Engineer: The target is an archaeal inosine-5'-monophosphate dehydrogenase, possibly just one domain of it: MNVEDFMTKDVIVIGADESLEEAARKLRKYRISGAPVVEDGNVIGVISEADLLKALEEKSISLNTLLPSPLDLIELPVRVKLNIDKITKEIKLLDKLKIKDIMTKSAITISPEEDISKAARLMRERGINRLPVVKDSKIVGIITRADLLKAF

The starting design is a 66-residue minibinder: MSRREFLEELYEIYRSVQFAILVIIFDIRRARENGGSEDEIEDLKNEMRDAYQDYKNEVKELLKSQ

Here is the predicted structure of the unmutated complex.
């Protein structure tokens, strides 16, 4: 049973030259936590919500003043003041960032001709729930853990 | 639920809400730059407050499951 027989062909991708804001909006719009990054149709990496949040931290932009950690929330009777004006000004530093500069460059992918058992093994071994399906460096689909469950 | 599974779920809730707040902050900036009304900006601030309240409730619910 080949990956291509179970994969989704309508893949949401993010362009390598998109901004952090554009990527964040796209992930939110489609309700996905990550997507393949493409340049000229070639998969060059993956980007996730975690990658985007890490880029904020690297620019010393902290959401912690707006959103206490779970441990702080448990320990404190919390009245949180939202300093939106400060953060809104600070996020302008993100305008220069391109997704290719903050993405995970080592994309774990699979070929459409591979057996779905290989997809299952990669997901288990690498702790991932979806794989971009790539032929000749071009994105041709995405296969998820849920897609594999339909095969059994 | 194991301690590892509990901590993983707790921080997944946190990351999800952090991401929601980030997008709302981008919306507020865009509204200000495009001449958005004070009502539009206040609605966005209320969305942020609601996300925070949901976060608190989700953390409380997870703690109850322990």
């Amino acid at each position: 049973m080949n990956v291509e027989d179970f994969m989704t062909k309508d893949v949401i991708v993010i362009g390598a030259d998109e901004s952090l804001e554009e990527a964040a909006r796209k992930l939110r719009k489609y309700r996905i936590s990550g997507a393949p990054v493409v340049e000229d149709g070639n998969v060059i990496g993956v980007i996730s919500e975690a990658d985007l949040l890490k880029a904020l931290e690297e620019k010393s932009i902290s959401l912690n003043t707006l959103l206490p950690s779970p441990l702080d929330l448990i320990e404190l009777p919390v009245r949180v003041k939202l300093n939106i004006d400060k953060i809104t000004k600070e996020i302008k530093l993100l305008d220069k960032l391109k997704i290719k500069d903050i993405m995970t460059k080592s994309a774990i992918t699979i070929s459409p001709e591979e057996d779905i058992s290989k997809a299952a093994r990669l997901m288990r071994e690498r702790g991932i729930n979806r794989l971009p399906v790539v032929k000749d460096s071009k994105i041709v689909g995405i296969i998820t853990r849920a897609d594999l469950l339909k095969a059994f | 639920m194991s301690r590892r599974e509990f901590l993983e779920e707790l921080y997944e809730i946190y990351r999800s809400v952090q991401f929601a707040i980030l997008v709302i902050i981008f919306d507020i900036r865009r509204a200000r730059e495009n001449g958005g009304s004070e009502d539009e900006i206040e609605d966005l601030k209320n969305e942020m407050r609601d996300a925070y309240q949901d976060y608190k409730n989700e953390v409380k619910e997870l703690l109850k499951s322990q």

What does the site look like?

Analyst: The target's helices present nonpolar residues such as Ala24, Leu53 and Ile91 among charged ones, including Glu21, Arg25 and Glu49. Beside them runs a loop rich in leucine and proline. The binder lays two helices across this surface. All structures and effects here are computed, not measured, and come from comparing predicted interfaces. We'll call the best design so far the template. Swaps are always in the binder, and the residues they touch are the target's.

Engineer: Take Y11Q, Q18L and K45I. On the first helix, Tyr11 touches Pro70 and Gln18 meets Leu53, Leu63 and Leu67. On the second, Lys45 rests on Ile84. What happens?

Analyst: The modelled interaction stays about the same, so the template stands. Leu18 adds Leu66, while the other two positions lose steady contact. Small gains and losses may cancel.

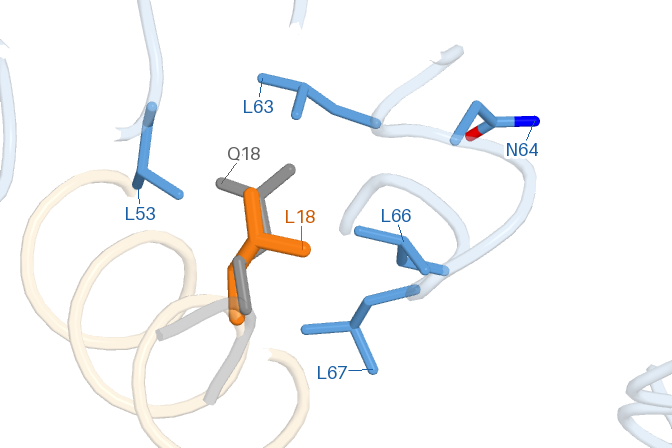
Q18L near target Leu53, Leu63, Leu66 and Leu67, with the old side chain gray, the new one orange and target residues blue. Throughout, dashed lines are the polar contacts of just the one model drawn; the text goes by what most predictions agree on, which may be fewer bonds.

Engineer: What about F19Y, R29F and M48Q? Phe19 sits among Ala24, Leu27, Arg28, Glu49 and Leu52. Arg29 forms salt bridges with Glu21 and Asp95, and Met48 touches Leu82 and Ile84.

Analyst: The modelled interaction gets weaker. Tyr19 hydrogen-bonds to the Glu49 backbone but leaves Leu27 and Arg28, Phe29 cannot form salt bridges, and Gln48 loses Ile84. Any of these could contribute.

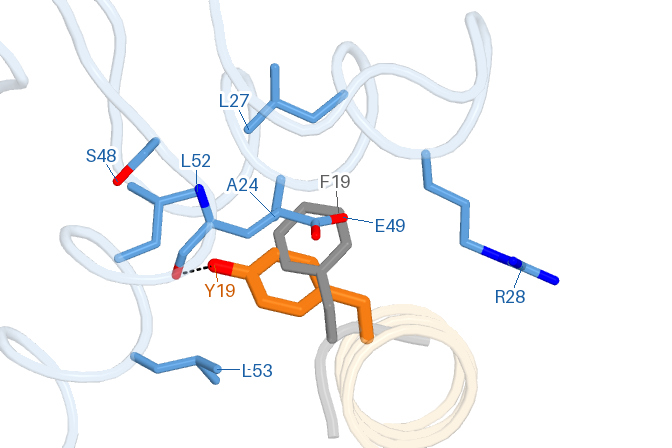
F19Y among target Ala24, Leu27, Arg28, Glu49 and Leu52.

Engineer: And I25M, I28L and E33T? Ile25 lies against Ile87, Thr88 and Ile91, Ile28 meets Ile84, and Glu33 has no steady partner.

Analyst: This variant weakens the modelled interaction. Met25 trades Thr88 for Leu63, Leu28 keeps Ile84, and Thr33 remains unengaged. The contacts don't explain the drop.

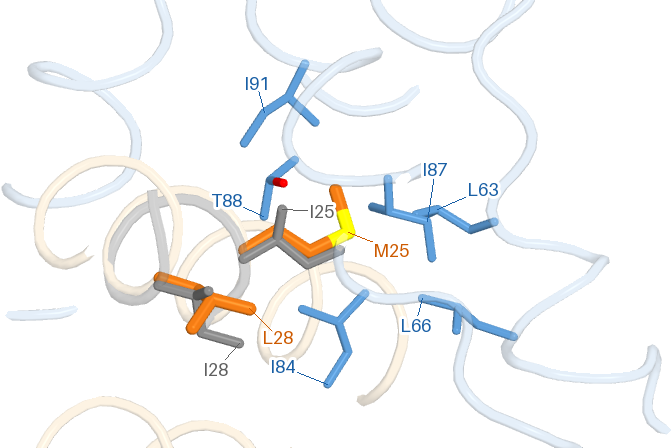
I25M and I28L beside target Leu63, Ile84, Ile87 and Ile91.

Engineer: Suppose F19Y comes with D27E and Y55E. Phe19 occupies the pocket by Ala24, and Asp27 pairs with Arg25. Tyr55, on the second helix, touches Leu67, Pro70 and Leu73 and hydrogen-bonds to the Pro68 backbone.

Analyst: The modelled interaction is weaker. Tyr19 bonds to the Ala24 backbone, Glu27 switches to Arg28, and Glu55 only grazes the loop. A charge probably suits that oily loop poorly, though Tyr19 is also suspect.

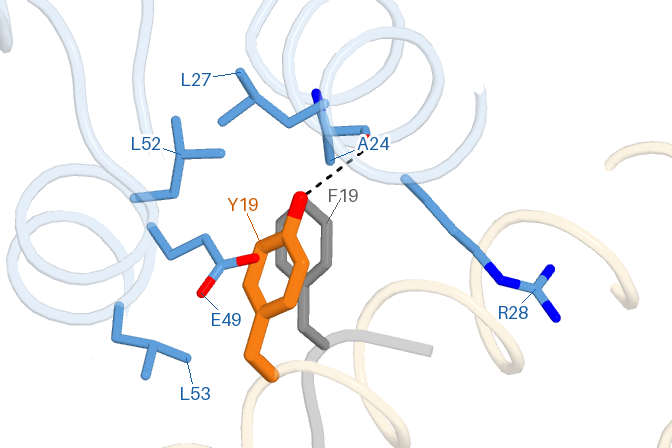
F19Y with target Ala24, Glu49, Leu52 and Leu53.

Engineer: How do L10W, F26Y and R30Y fare? Leu10 touches Pro70, and Phe26 meets Leu20, Glu21 and Ile91. Arg30 pairs with Glu21 but lies near the like-charged Arg25.

Analyst: There is little change in the modelled interaction. Trp10 and Tyr26 keep the same packing partners, while Tyr30 just brushes Arg25. Losing an attraction and a repulsion together may even out.

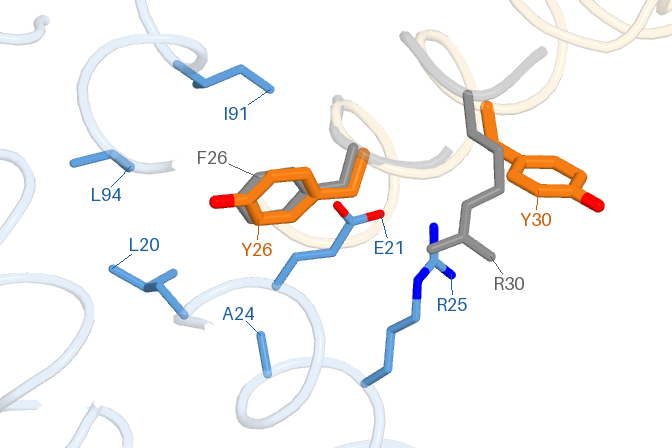
F26Y and R30Y near target Leu20, Glu21, Arg25 and Ile91.

Engineer: Consider R29F, Y52R and Y55N. Arg29 bridges to Glu21 and Asp95, Tyr52 covers Leu67, Pro68 and Val80, and Tyr55 lies along the same loop.

Analyst: The modelled interaction holds roughly level. Phe29 rests on Ile87, Thr88 and Ile91, Arg52 bonds to the Leu66 backbone, and Asn55 hardly reaches Pro68. Binder Val17 and Gln18 pick up Pro68, which may compensate for the missing rings.

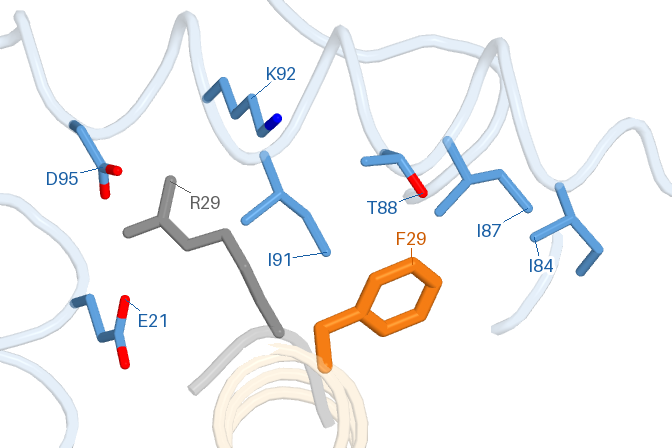
R29F beside target Glu21, Ile87, Thr88, Ile91 and Asp95.

Engineer: What of S16A, F19M and Y52A? Ser16 has no steady contact, Phe19 fills the pocket between Ala24 and Glu49, and Tyr52 covers Leu67, Pro68 and Val80.

Analyst: The modelled interaction gets much stronger, and this variant becomes the template. Met19 keeps Ala24, Glu49 and Leu52, gives up Leu27 and Arg28, and adds Leu53. Both alanines make only glancing contact. A slimmer nonpolar side chain may fit the pocket better, and alanine favors helices, but no single swap can take the credit.

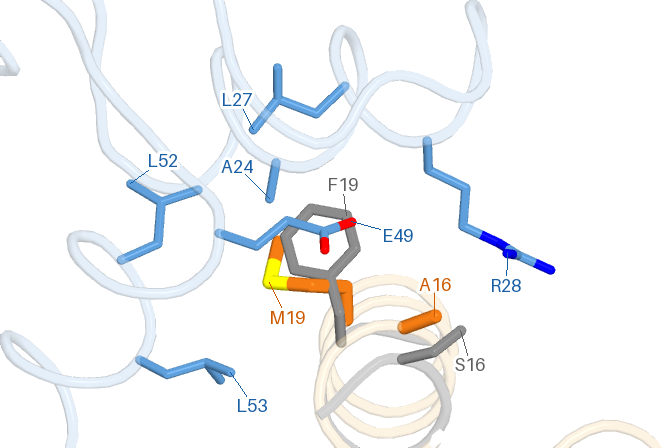
F19M and S16A among target Ala24, Glu49, Leu52 and Leu53.

Engineer: From there, what do V17I, V23E and K56V do? Val17 touches Leu67, Val23 meets Ala24, Arg25 and Arg28, and Lys56 skims Leu73 and Val78.

Analyst: They make the modelled interaction weaker, although Glu23 forms salt bridges with both arginines. It loses Ala24, and binder Tyr14 loses Leu67 and Pro68, while Ile17 and Val56 change little. The new charge pairs may not repay the lost packing.

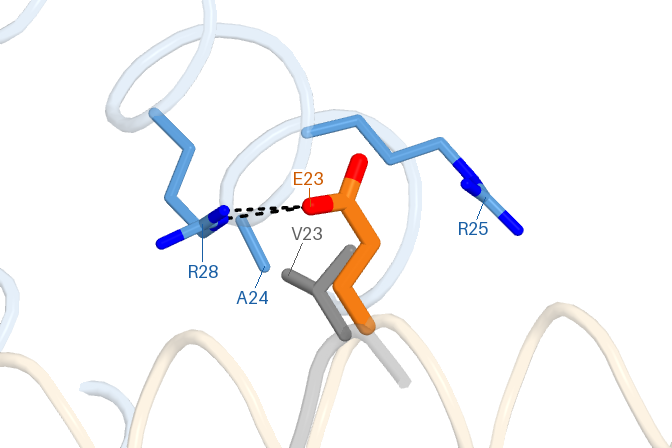
V23E facing target Ala24, Arg25 and Arg28.

Engineer: Take Y14L, I25V and F26R. Tyr14 hydrogen-bonds to Asn64 and the Leu67 backbone and lines the loop through Pro70. Ile25 touches Ile87 and Ile91, and Phe26 meets Leu20, Glu21 and Ile91.

Analyst: The modelled interaction becomes far weaker. The binder can't be placed reliably, so there are no new contacts to read. Putting a charge against Leu20 and Ile91 is one plausible cause.

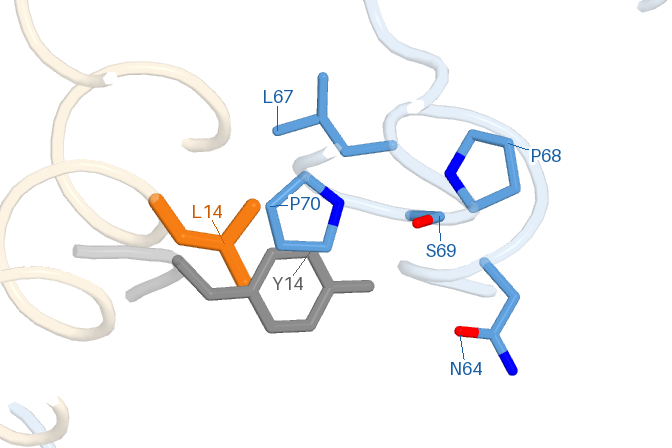
Y14L beside target Asn64 and Leu67 through Pro70.

Engineer: And R15K, A16G and M19E? Arg15 lies on Ala50 and Leu53, Ala16 grazes Glu49, and Met19 touches Ala24, Glu49, Leu52 and Leu53.

Analyst: A much weaker modelled interaction results. Lys15 and Gly16 keep the old contacts, but Glu19 brings a negative charge close to Glu49 and loses the other three partners. Repulsion is a likely reason, and glycine may also loosen the helix.

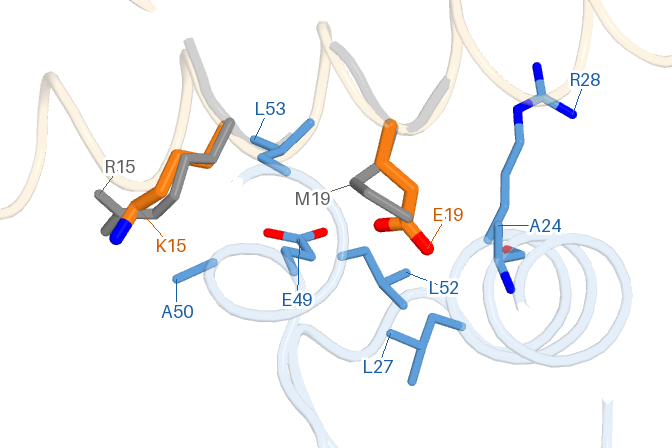
M19E and R15K near target Leu27, Glu49, Ala50 and Leu53.

Engineer: How about L10Y, Y11Q and M19Y? Leu10 and Tyr11 both touch Pro70, and Met19 sits in that same pocket.

Analyst: The modelled interaction weakens sharply. Tyr10 and Gln11 largely let go of Pro70, and binder Tyr14 loses part of its hold on the loop. Tyr19 bonds to the Ala24 backbone but loses Leu53. Every variant with Tyr19 is predicted to be weaker, suggesting that its bulk and hydroxyl fit poorly, though it never appears alone.

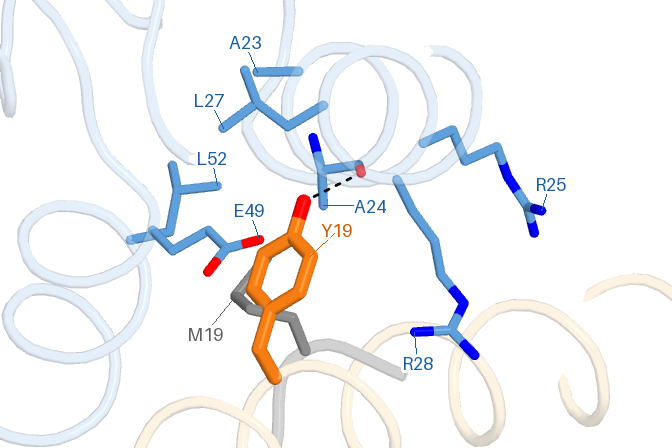
M19Y among target Ala24, Arg28, Glu49 and Leu52.

Engineer: What follows from I21T, L22I and F26Q? Ile21 brushes Leu66 and Leu67, Leu22 touches Leu56, and Phe26 meets Leu20, Glu21 and Ile91.

Analyst: The modelled interaction gets weaker. Thr21 and Ile22 reach Leu63, and Gln26 hydrogen-bonds to Glu21, Asp95 and the Ile91 backbone but loses Leu20. Binder Tyr14 also shifts its contacts. Hydrogen bonds compete with water, so they may not replace a ring's packing.

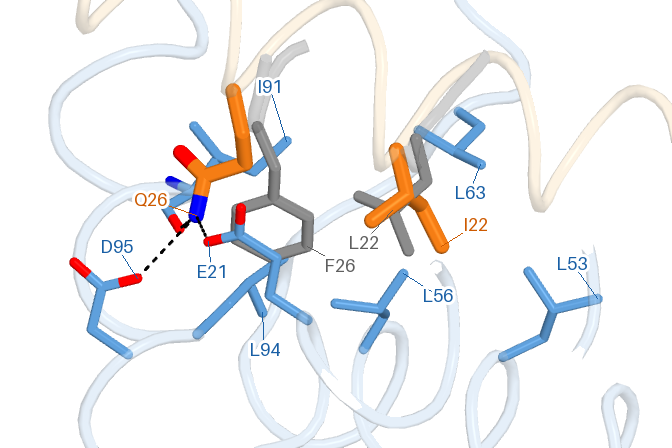
F26Q and L22I with target Glu21, Leu56, Leu63, Ile91 and Asp95.

Engineer: Consider Y11K, M48I and K56L. Tyr11 touches Pro70, Met48 meets Leu82 and Ile84, and Lys56 skims Leu73 and Val78.

Analyst: The modelled interaction is essentially unchanged. Leu56 settles against Leu73 and Val80, perhaps offsetting Lys11's loss of Pro70 and Ile48's loss of Leu82.

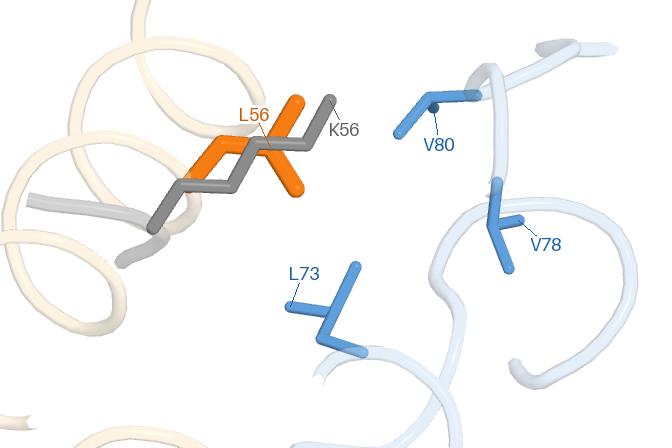
K56L beside target Leu73, Val78 and Val80.

Engineer: And R29K, R30Q and A52G? Arg29 touches Ile91 and Lys92 and pairs with Asp95, Arg30 pairs with Glu21, and Ala52 grazes Leu67 and Val80.

Analyst: Here the modelled interaction is weaker. Lys29 preserves its contacts, but Gln30 loses the salt bridge and Gly52 only brushes Leu67. Binder Arg15 and Met19 also shed packing. Since an earlier variant tolerates losing Arg30, glycine destabilizing the second helix is a reasonable guess.

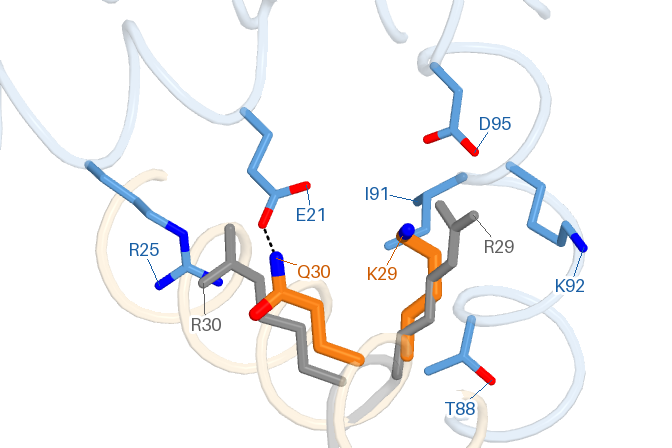
R29K and R30Q near target Glu21, Arg25, Lys92 and Asp95.

Engineer: What about R15V, V23F and M48P? Arg15 lies on Ala50 and Leu53, Val23 on Ala24, Arg25 and Arg28, and Met48 on Leu82 and Ile84.

Analyst: That gives a far weaker modelled interaction. Val15 keeps only Leu53 and Pro48 only Ile84. Phe23 retains its partners, but binder Met19 loses Ala24. Proline probably disrupts the second helix, and the larger ring may crowd the pocket.

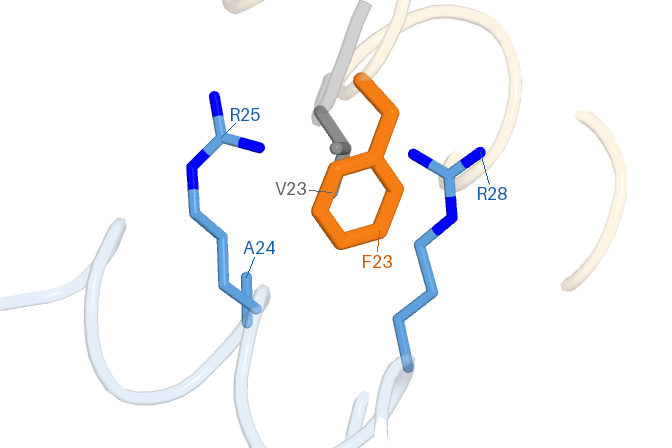
V23F against target Ala24, Arg25 and Arg28.

Engineer: Take L7E, Q18M and L63R. Binder Leu7 has no steady contact, Gln18 touches target Leu53 and Leu63, and the binder's own Leu63 meets Ile74.

Analyst: The modelled interaction hardly moves. Glu7 stays unengaged, Met18 adds Leu67, and Arg63 bonds to the Pro70 backbone. As with leucine, position 18 seems to accept a nonpolar residue without clear benefit.

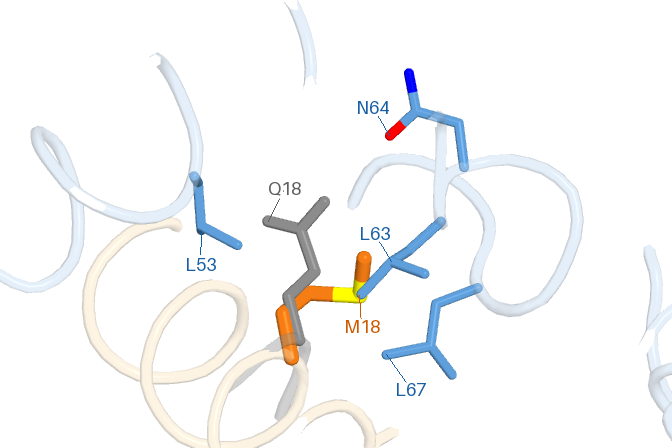
Q18M among target Leu53, Leu63, Asn64 and Leu67.

Engineer: How do M19V, R49Q and K56L fare? Met19 touches Ala24, Glu49, Leu52 and Leu53, Arg49 grazes Leu82, and Lys56 skims Leu73 and Val78.

Analyst: The modelled interaction gets stronger, making this the new template. Val19 keeps all but Leu52. Gln49 hydrogen-bonds to the backbones of Val78 and Val80, and Leu56 rests on Val78. The second helix may now hold the loop better. K56L also appears in a neutral variant, which hints at the other swaps without isolating either.

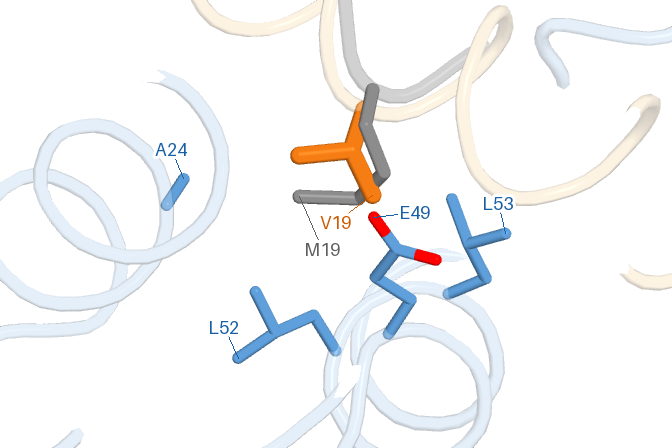
M19V among target Ala24, Glu49, Leu52 and Leu53.

Engineer: On that template, what of L10F, I21F and L22R? Leu10 touches Pro70, Ile21 meets Leu67, and Leu22 meets Leu56.

Analyst: The modelled interaction gets much weaker, and no dependable arrangement of the complex emerges. Arg22 would push a charge toward the target's leucines, a likely penalty, though the added rings could also clash.

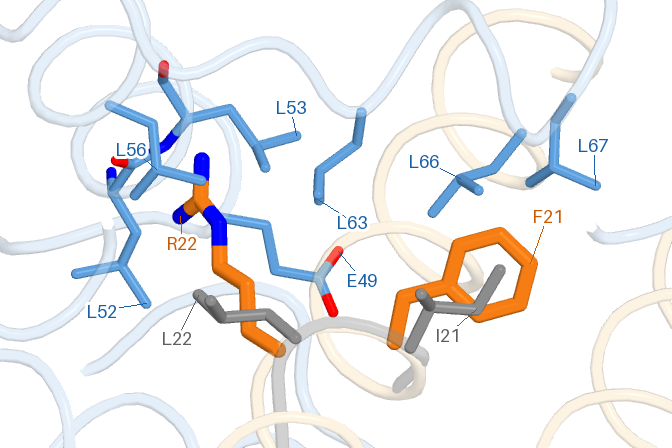
L22R and I21F laid onto the template's pose, near target Leu53, Leu56, Leu63 and Leu67.

Engineer: And Y11M, Y14N and R29A? Tyr11 touches Pro70 and Leu71. Tyr14 bonds to Asn64 and lines Leu67 through Pro70. Arg29 meets Thr88, Ile91 and Lys92 and pairs with Asp95.

Analyst: The modelled interaction remains about level, so the template stays. Met11 loses contact, Asn14 keeps just the Asn64 bond, and Ala29 keeps Thr88. Binder Arg30 takes over Asp95 and binder Phe26 gains Leu94, which may compensate. Losing Tyr14 therefore seems unlikely to explain the earlier Y14L variant's collapse by itself.

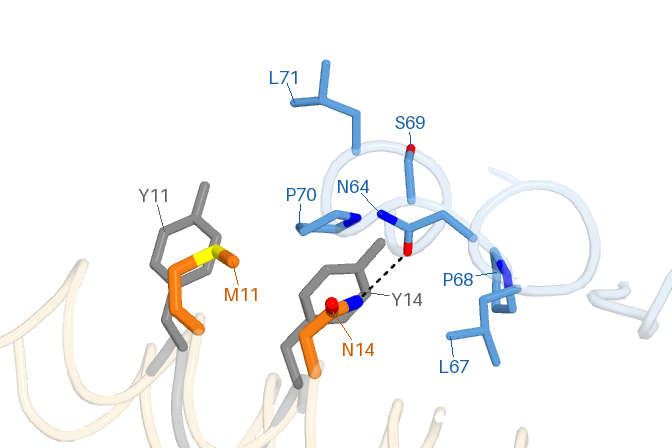
Y14N and Y11M along target Asn64 and Leu67 through Leu71.

Engineer: Which design comes out best overall?

Analyst: The one carrying S16A, F19V, R49Q, Y52A and K56L. Its modelled interaction is much stronger than the starting design's, and its interface is confidently predicted: MSRREFLEELYEIYRAVQVAILVIIFDIRRARENGGSEDEIEDLKNEMQDAAQDYLNEVKELLKSQ

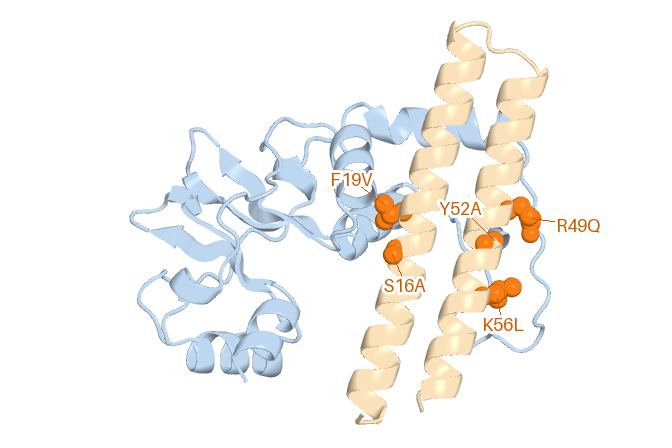
The whole final complex, with the target pale blue, the binder pale orange and side chains that differ from the start as orange spheres.

Engineer: So what does this target want from a binder?

Analyst: The swaps come in groups, so each preference is an inference. The predictions favor a nonpolar face on the first helix: valine or methionine at 19 by target Ala24 and Leu53, a compact Val23, aliphatic residues at 21, 22 and 25, and an aromatic ring at 26 against Leu20 and Ile91. At the edge, binder Asp27, Arg29 and Arg30 meet opposite charges, though either arginine seems replaceable.

On the second helix, they favor Gln49 bonding to the target's loop backbone, a small Ala52 and a nonpolar Leu56. Binder positions 11, 14 and 18 appear more forgiving. The predictions argue against tyrosine or glutamate at 19, charges at 22, 23 or 26, trading the ring at 26 for hydrogen bonds, and glycine or proline within the helices.